# Nanobody recognition of a NatK-like kinase domain

A site built from a helix and a neighboring β-strand poses a mixed chemical problem. Acidic side chains and exposed backbone groups need partners for the water they give up, while nonpolar patches need close-fitting cover. The site considered here belongs to a sensor histidine kinase NatK-like C-terminal domain-containing protein from Oscillospiraceae, and the binder is a 126-residue nanobody. All structures and outcomes are predictions rather than measurements, and real binding may differ.

Target sequence: MSGNNIIDAVINCKAAEAETLSIPFQYSVELPHPIEIDQVDICAILSNQIDNAFEASQQLSDTTKRNVSVKIWVKNDSTLFFRVENYVDADPLISNPNLQTTKADSQELHGLGLQNIADTAKKYGGALRSSYQDHYFVSTAFVCLNPF

Starting nanobody: EVQLVESGGGLVQPGGSLRLSCAASGRPLSDYVMAWFRQAPGQEREFVAGISKKGYVTLYADSVRGRFTNSRDNSKNTLYLQMNSLRAEDTAVYYCAASEDSGLLGIYYERVKAYWGQGTLVTVSS

Computed backbone of the complex, before any changes:
Amino acid sequence: MSGNNIIDAVINCKAAEAETLSIPFQYSVELPHPIEIDQVDICAILSNQIDNAFEASQQLSDTTKRNVSVKIWVKNDSTLFFRVENYVDADPLISNPNLQTTKADSQELHGLGLQNIADTAKKYGGALRSSYQDHYFVSTAFVCLNPF
Amino acid sequence: EVQLVESGGGLVQPGGSLRLSCAASGRPLSDYVMAWFRQAPGQEREFVAGISKKGYVTLYADSVRGRFTNSRDNSKNTLYLQMNSLRAEDTAVYYCAASEDSGLLGIYYERVKAYWGQGTLVTVSS
Repeated sequence: MSGNNIIDAVINCKAAEAETLSIPFQYSVELPHPIEIDQVDICAILSNQIDNAFEASQQLSDTTKRNVSVKIWVKNDSTLFFRVENYVDADPLISNPNLQTTKADSQELHGLGLQNIADTAKKYGGALRSSYQDHYFVSTAFVCLNPF
Repeated sequence: EVQLVESGGGLVQPGGSLRLSCAASGRPLSDYVMAWFRQAPGQEREFVAGISKKGYVTLYADSVRGRFTNSRDNSKNTLYLQMNSLRAEDTAVYYCAASEDSGLLGIYYERVKAYWGQGTLVTVSS
């Protein structure tokens, strides 16, 4: 089974969770071909990105602002991208410029989720990038697909 | 069991807007994951948009993302598709579909039993 099956399984699981948590959640997957990447590594990237977005959304005081979106695509048949966006009240990069966790001193969620994403992407020559734009925190992970 | 009737189709110029409705009867719409599909003449039916039972989860075909909005009003037993910035390639018969499955990917891949409406024609004339 290709990475498409595990990506679908993760999306289904997180969509059910979003429905239970009452978090608006939309997604798209644009995979032109089956992809070859370790299924555990897909979970380590995508599940952790989405879990972080759900945690942040649950901490919003105005629940009507909750909004999470996921886009997964391949660029140039060589690079797989995972982008997860969530609404935030303020730029988390201002309060935590070295954002390896969503909460400084948070003992409930330490930097392990973000570090796991970054470490897993690095195994495939990729990285994790974070940015903020107009009340949205954007987490983008990418991995290189073309092995020998 | 559930009966679905689409309405709101018609002729519109490129760049225009239409709002489709899908009225359900026989069963509450809240029991179903809902989707819109479309079929142009000579083409296979394709997925357009899906929405979860409570409405929190949505999935859009890439060709319509940002232009179409799928929504539901369970109190009115009605599914809606707001179509903006219409293009000639949006011309098709639009169908609503309902599934008892708990997720959107089953109806997206057409891997689950679904109940279908009779369709409403949308023509985008250049």

Residues are numbered sequentially along each chain, without an antibody numbering scheme. Mutations always refer to the nanobody, and each variant is made from, and compared with, the best design so far.

## CDR2 and the helical glutamate

The first variant combines K54Y in CDR2 with L104G in CDR3. K54 lies against the target's E19 and makes a backbone hydrogen bond to it, while L104 only grazes the target's Y27. The predicted result is much poorer binding. No reliable pose emerges, so new contacts cannot be read. Removing a positive charge beside a glutamate could be costly, but so could loosening CDR3 with glycine.

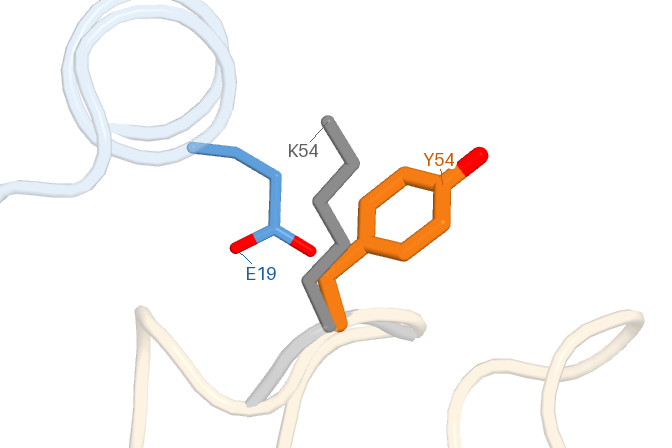
K54Y on the earlier design's pose near E19, with the old side chain gray, the new one orange and target residues blue. The close-ups each come from a single predicted structure, whose polar contacts are dashed; the text counts only contacts that most of the models share.

K54Y is next paired with V57Y, which replaces a valine resting on the target's A15, F25 and Y27. Applied to the starting design, the pair is predicted to disfavor binding strongly. Placement is again uncertain. Tyrosine may be too large for the valine's space between helix and strand, although K54Y could account for the loss by itself.

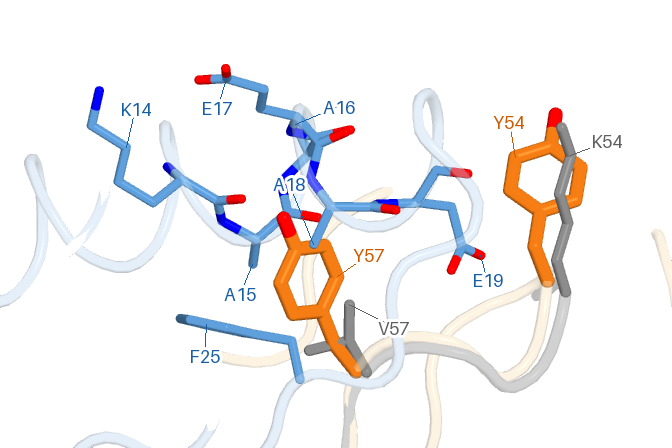
V57Y and K54Y on the earlier pose, with target residues including A15, E19 and F25.

Y56E changes a residue that covers the target's E19, S22, I23 and P24 and forms backbone hydrogen bonds with E19 and F25. In the model, it appears to impair binding severely. The complex is poorly defined, plausibly because a carboxylate replaces nonpolar cover and brings a like charge close to E19.

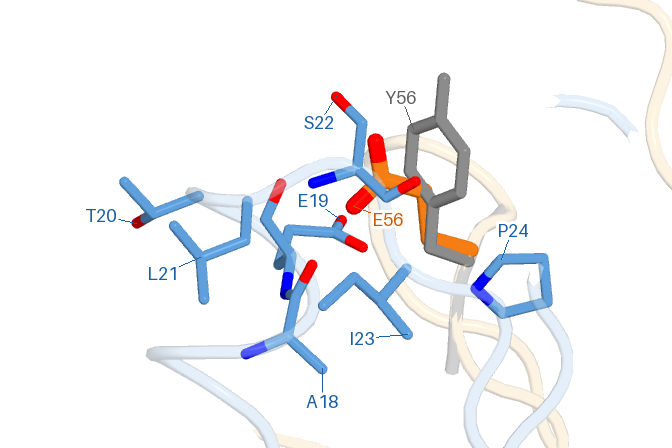
Y56E on the earlier pose, beside target residues A18 to P24.

The same tyrosine is replaced by Y56R, together with S52F, which removes a serine hydrogen-bonded to the target's E19. With both in place, predicted binding falls steeply. There is no dependable pose. Phenylalanine cannot donate the serine's hydrogen bond, and arginine may suit the partly nonpolar patch poorly, but the two effects cannot be separated.

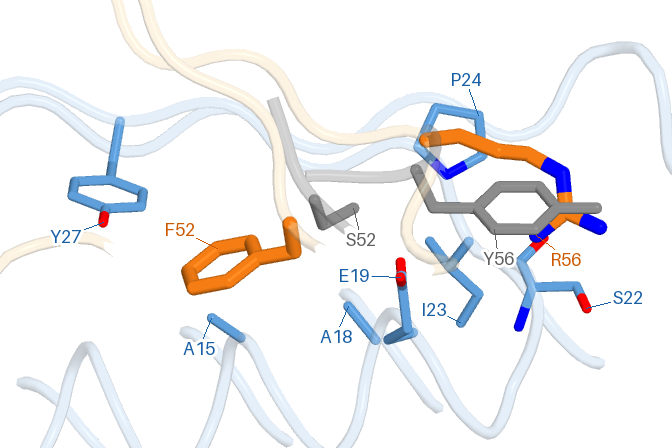
Y56R and S52F on the earlier pose, with target residues including E19, I23 and P24.

S52N and Y56H make milder substitutions at these two positions, which flank the target's E19. The computed outcome is far weaker binding. The nanobody's position remains unresolved. Asparagine can donate hydrogen bonds, so either its greater length is a problem or histidine is too polar a replacement at 56.

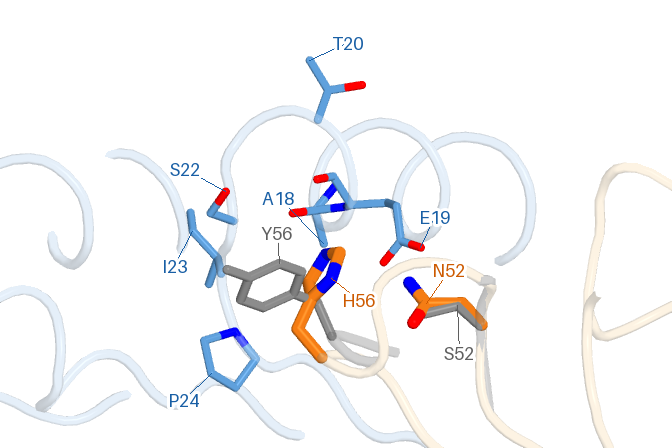
Y56H and S52N on the earlier pose, near the target's E19, S22, I23 and P24.

K53Y alters a lysine whose contact with the target is a backbone hydrogen bond to E19. On its own, it is predicted to disfavor binding heavily. No trustworthy pose results. Since tyrosine retains the backbone groups, the cause may be lost positive charge or a ring that disturbs the loop.

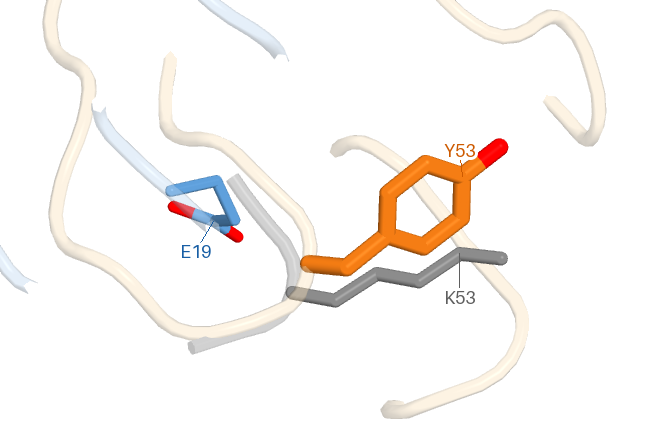
K53Y beside the target's E19.

S52D exchanges only the serine that hydrogen-bonds to the target's E19. This mutation appears, in the prediction, to damage binding greatly. Although the pose is uncertain, the chemistry suggests a reason: aspartate replaces a donor with a negative charge directly beside another carboxylate.

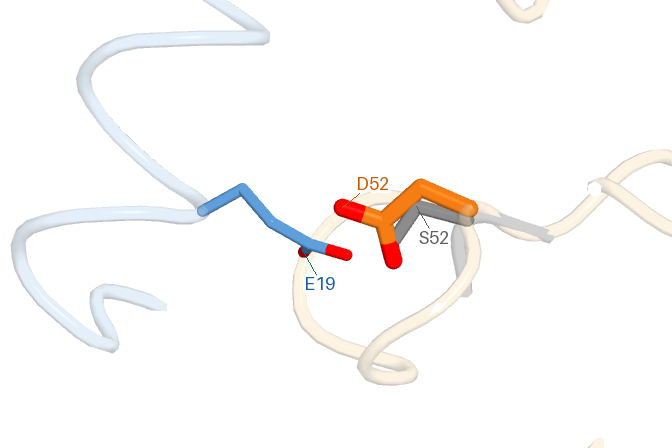
S52D on the earlier pose, beside the target's E19.

K53R returns to the lysine with a backbone bond to the target's E19. With arginine in place, predicted binding stays about level. That bond persists, although the nanobody's L105 loses its packing against the target's N12. The contrast with tyrosine suggests that position 53 suits a flexible, positive side chain. The starting design remains the best so far.

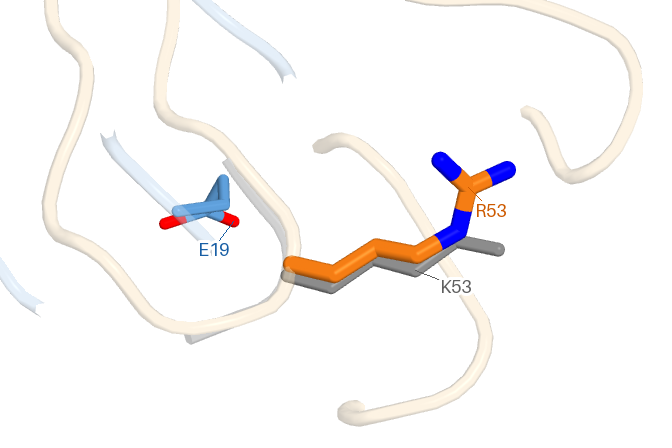
K53R beside the target's E19.

G55H adds a side chain to a glycine that only brushes the target's E19. The prediction is much poorer binding, with no settled pose. Glycine can adopt backbone angles that are unfavorable for other residues, so histidine may distort the CDR2 turn or simply crowd the helix.

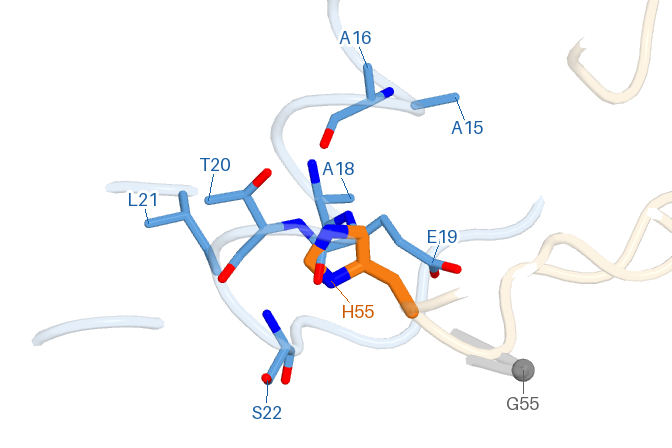
G55H on the earlier pose, with target residues including A15, A18 and E19.

## The strand edge and CDR3

Y56V, T58V and E110R are introduced together. Y56 covers the target's E19 and S22 to P24, T58 pairs through its backbone with the target's F25 and Y27, and E110 has no persistent target contact. The combination is predicted to favor binding and becomes the best design so far.

V56 still packs against E19, S22 and I23 and keeps the backbone bond to F25, but gives up P24 and the hydrogen bond to E19. The nanobody's K53 also loses its bond to E19. V58 preserves the strand pairing, and R110 makes no lasting contact. In the framework, Y60 gains a backbone bond with the target's Y27, and D62 a salt bridge with the target's K71. Valine favors β-structure and may help extend the pairing, though no single mutation can be credited.

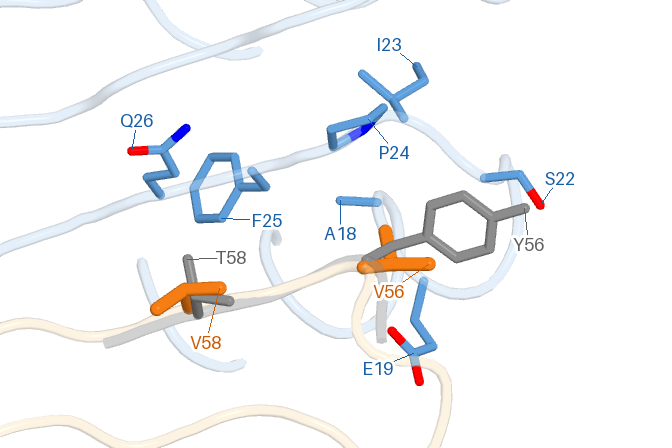
Y56V and T58V along the target's E19 and S22 to Q26.

G103S changes a CDR3 glycine with no stable target contact. In the model it appears to enhance binding, and it is carried forward. The serine only just reaches the target's N12, which hardly explains the gain; it may instead restrict a flexible loop.

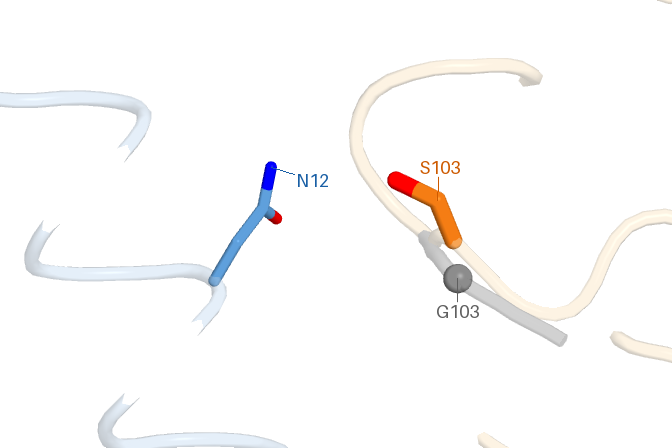
G103S near the target's N12.

K54H and Y108M replace the lysine lying on the target's E19 and a tyrosine that skims the target's V29. With these in place, expected binding drops sharply. No convincing pose is found. Mostly neutral histidine would complement glutamate less well than lysine, but Y108 might also support CDR3.

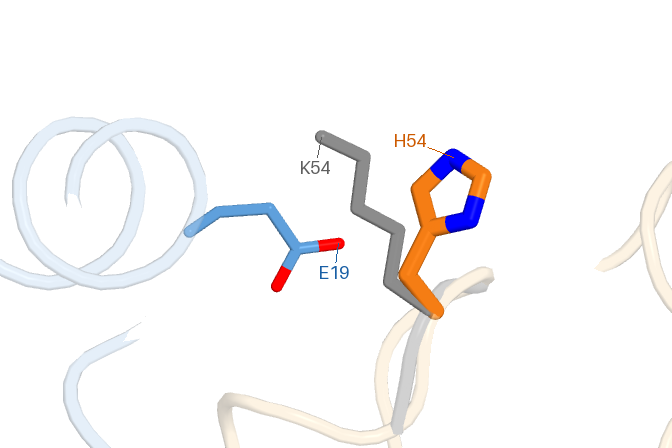
K54H on the earlier pose, beside the target's E19.

S52Y and K54Q alter residues that both hydrogen-bond to the target's E19. The net prediction is far poorer binding, without a well-defined complex. Bulk at 52 and lost charge at 54 are both plausible causes. Every replacement at 54 accompanies a large predicted loss, but none is tested alone.

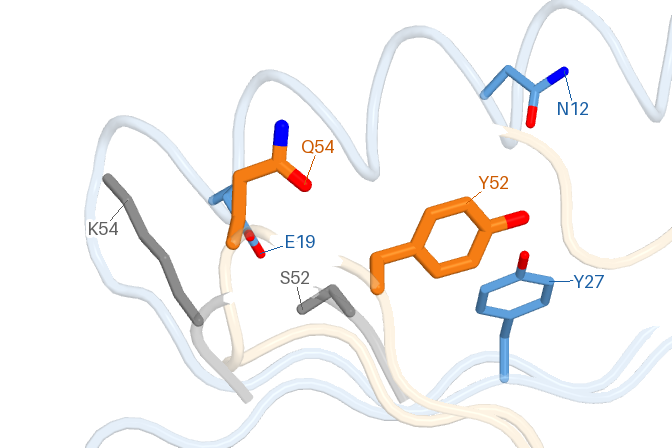
S52Y and K54Q on the earlier pose, with the target's N12, E19 and Y27.

## CDR1, CDR3 and the surface around the target's Y27

V33T in CDR1 and A114L in CDR3 change residues that make no sustained contact with the target. Applied to the best design so far, they favor binding in the model, and both are retained. Neither new side chain engages the target, but the nanobody's L105 regains the packing on Y27 that it had at the start. An indirect adjustment of CDR3 is possible, with either mutation responsible.

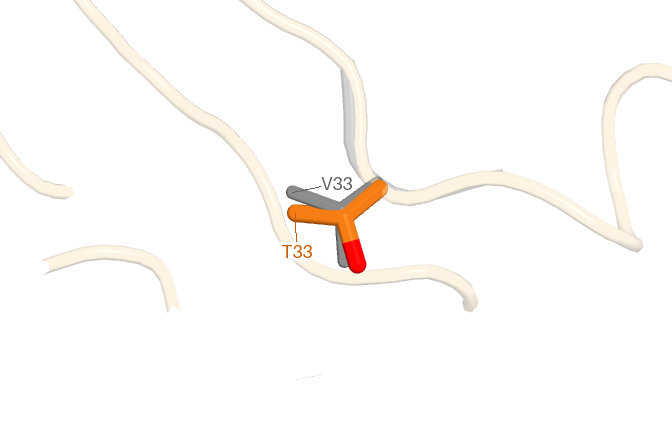
V33T, with no target residue close enough to be drawn.

L59F and L105P replace leucines that both rest on the target's Y27, with L105 also covering the target's D8 and I11. Together they appear to impair predicted binding markedly. F59 still packs on Y27, and the nanobody's L104 now does so too, but P105 holds no steady contact. Proline's short, constrained ring probably leaves the helix uncovered, although F59 may share the cost.

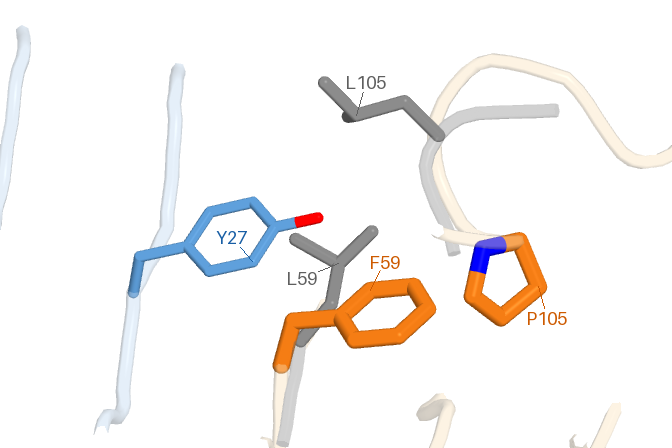
L105P and L59F near the target's Y27, with the old binder laid onto the new pose.

L59F, S103F and Y108N change the leucine on the target's Y27 and the residues lightly touching the target's N12 and V29. With all three in place, computed binding falls a long way. The pose is too uncertain to assign contacts. The added rings may crowd the interface, or losing Y108 may unsettle CDR3.

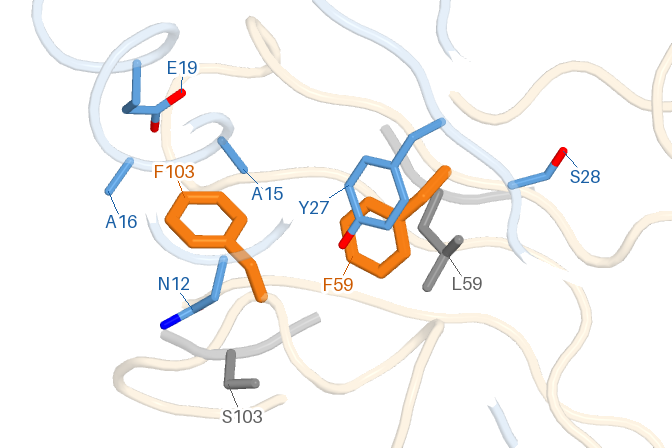
S103F and L59F, with target residues including N12, A15 and Y27.

## What the target asks of a binder

The best design overall carries V33T, Y56V, T58V, G103S, E110R and A114L. It is predicted to bind far better than the starting nanobody, with a confidently modeled interface.

Final nanobody: EVQLVESGGGLVQPGGSLRLSCAASGRPLSDYTMAWFRQAPGQEREFVAGISKKGVVVLYADSVRGRFTNSRDNSKNTLYLQMNSLRAEDTAVYYCAASEDSSLLGIYYRRVKLYWGQGTLVTVSS

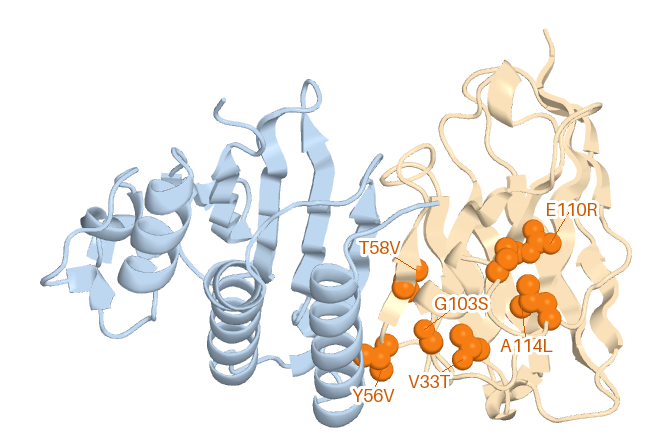
The final complex, with the target pale blue, the nanobody pale orange and side chains that differ from the start as orange spheres.

The predictions favor a compact CDR2 turn around the target's E19, with a small hydrogen-bond donor at 52, lysine or arginine at 53, lysine retained at 54 and glycine at 55. Beyond the turn, they favor valines at 56 to 58 and leucine at 59. Here nonpolar side chains cover the target's A15, I23, F25 and Y27, while the backbone at 56, 58 and 60 pairs with the target strand.

In the framework, D62 forms a salt bridge with the target's K71, despite lying near the like-charged E30, and R65 hydrogen-bonds to the target's S69. From CDR3, the modeled interface draws on a leucine at 105 to cover the target's D8, I11 and Y27, and a tyrosine at 109 to hydrogen-bond with D8. Serine is preferred to glycine at 103.

The clearest changes to avoid are acidic residues at 52 or 56 and rings at 53 or 55, each predicted to be very costly alone. Losing K54, enlarging 52, 57, 59 or 103 with an aromatic side chain, placing proline at 105 and replacing Y108 are also suspect, though that evidence comes only from combined mutations.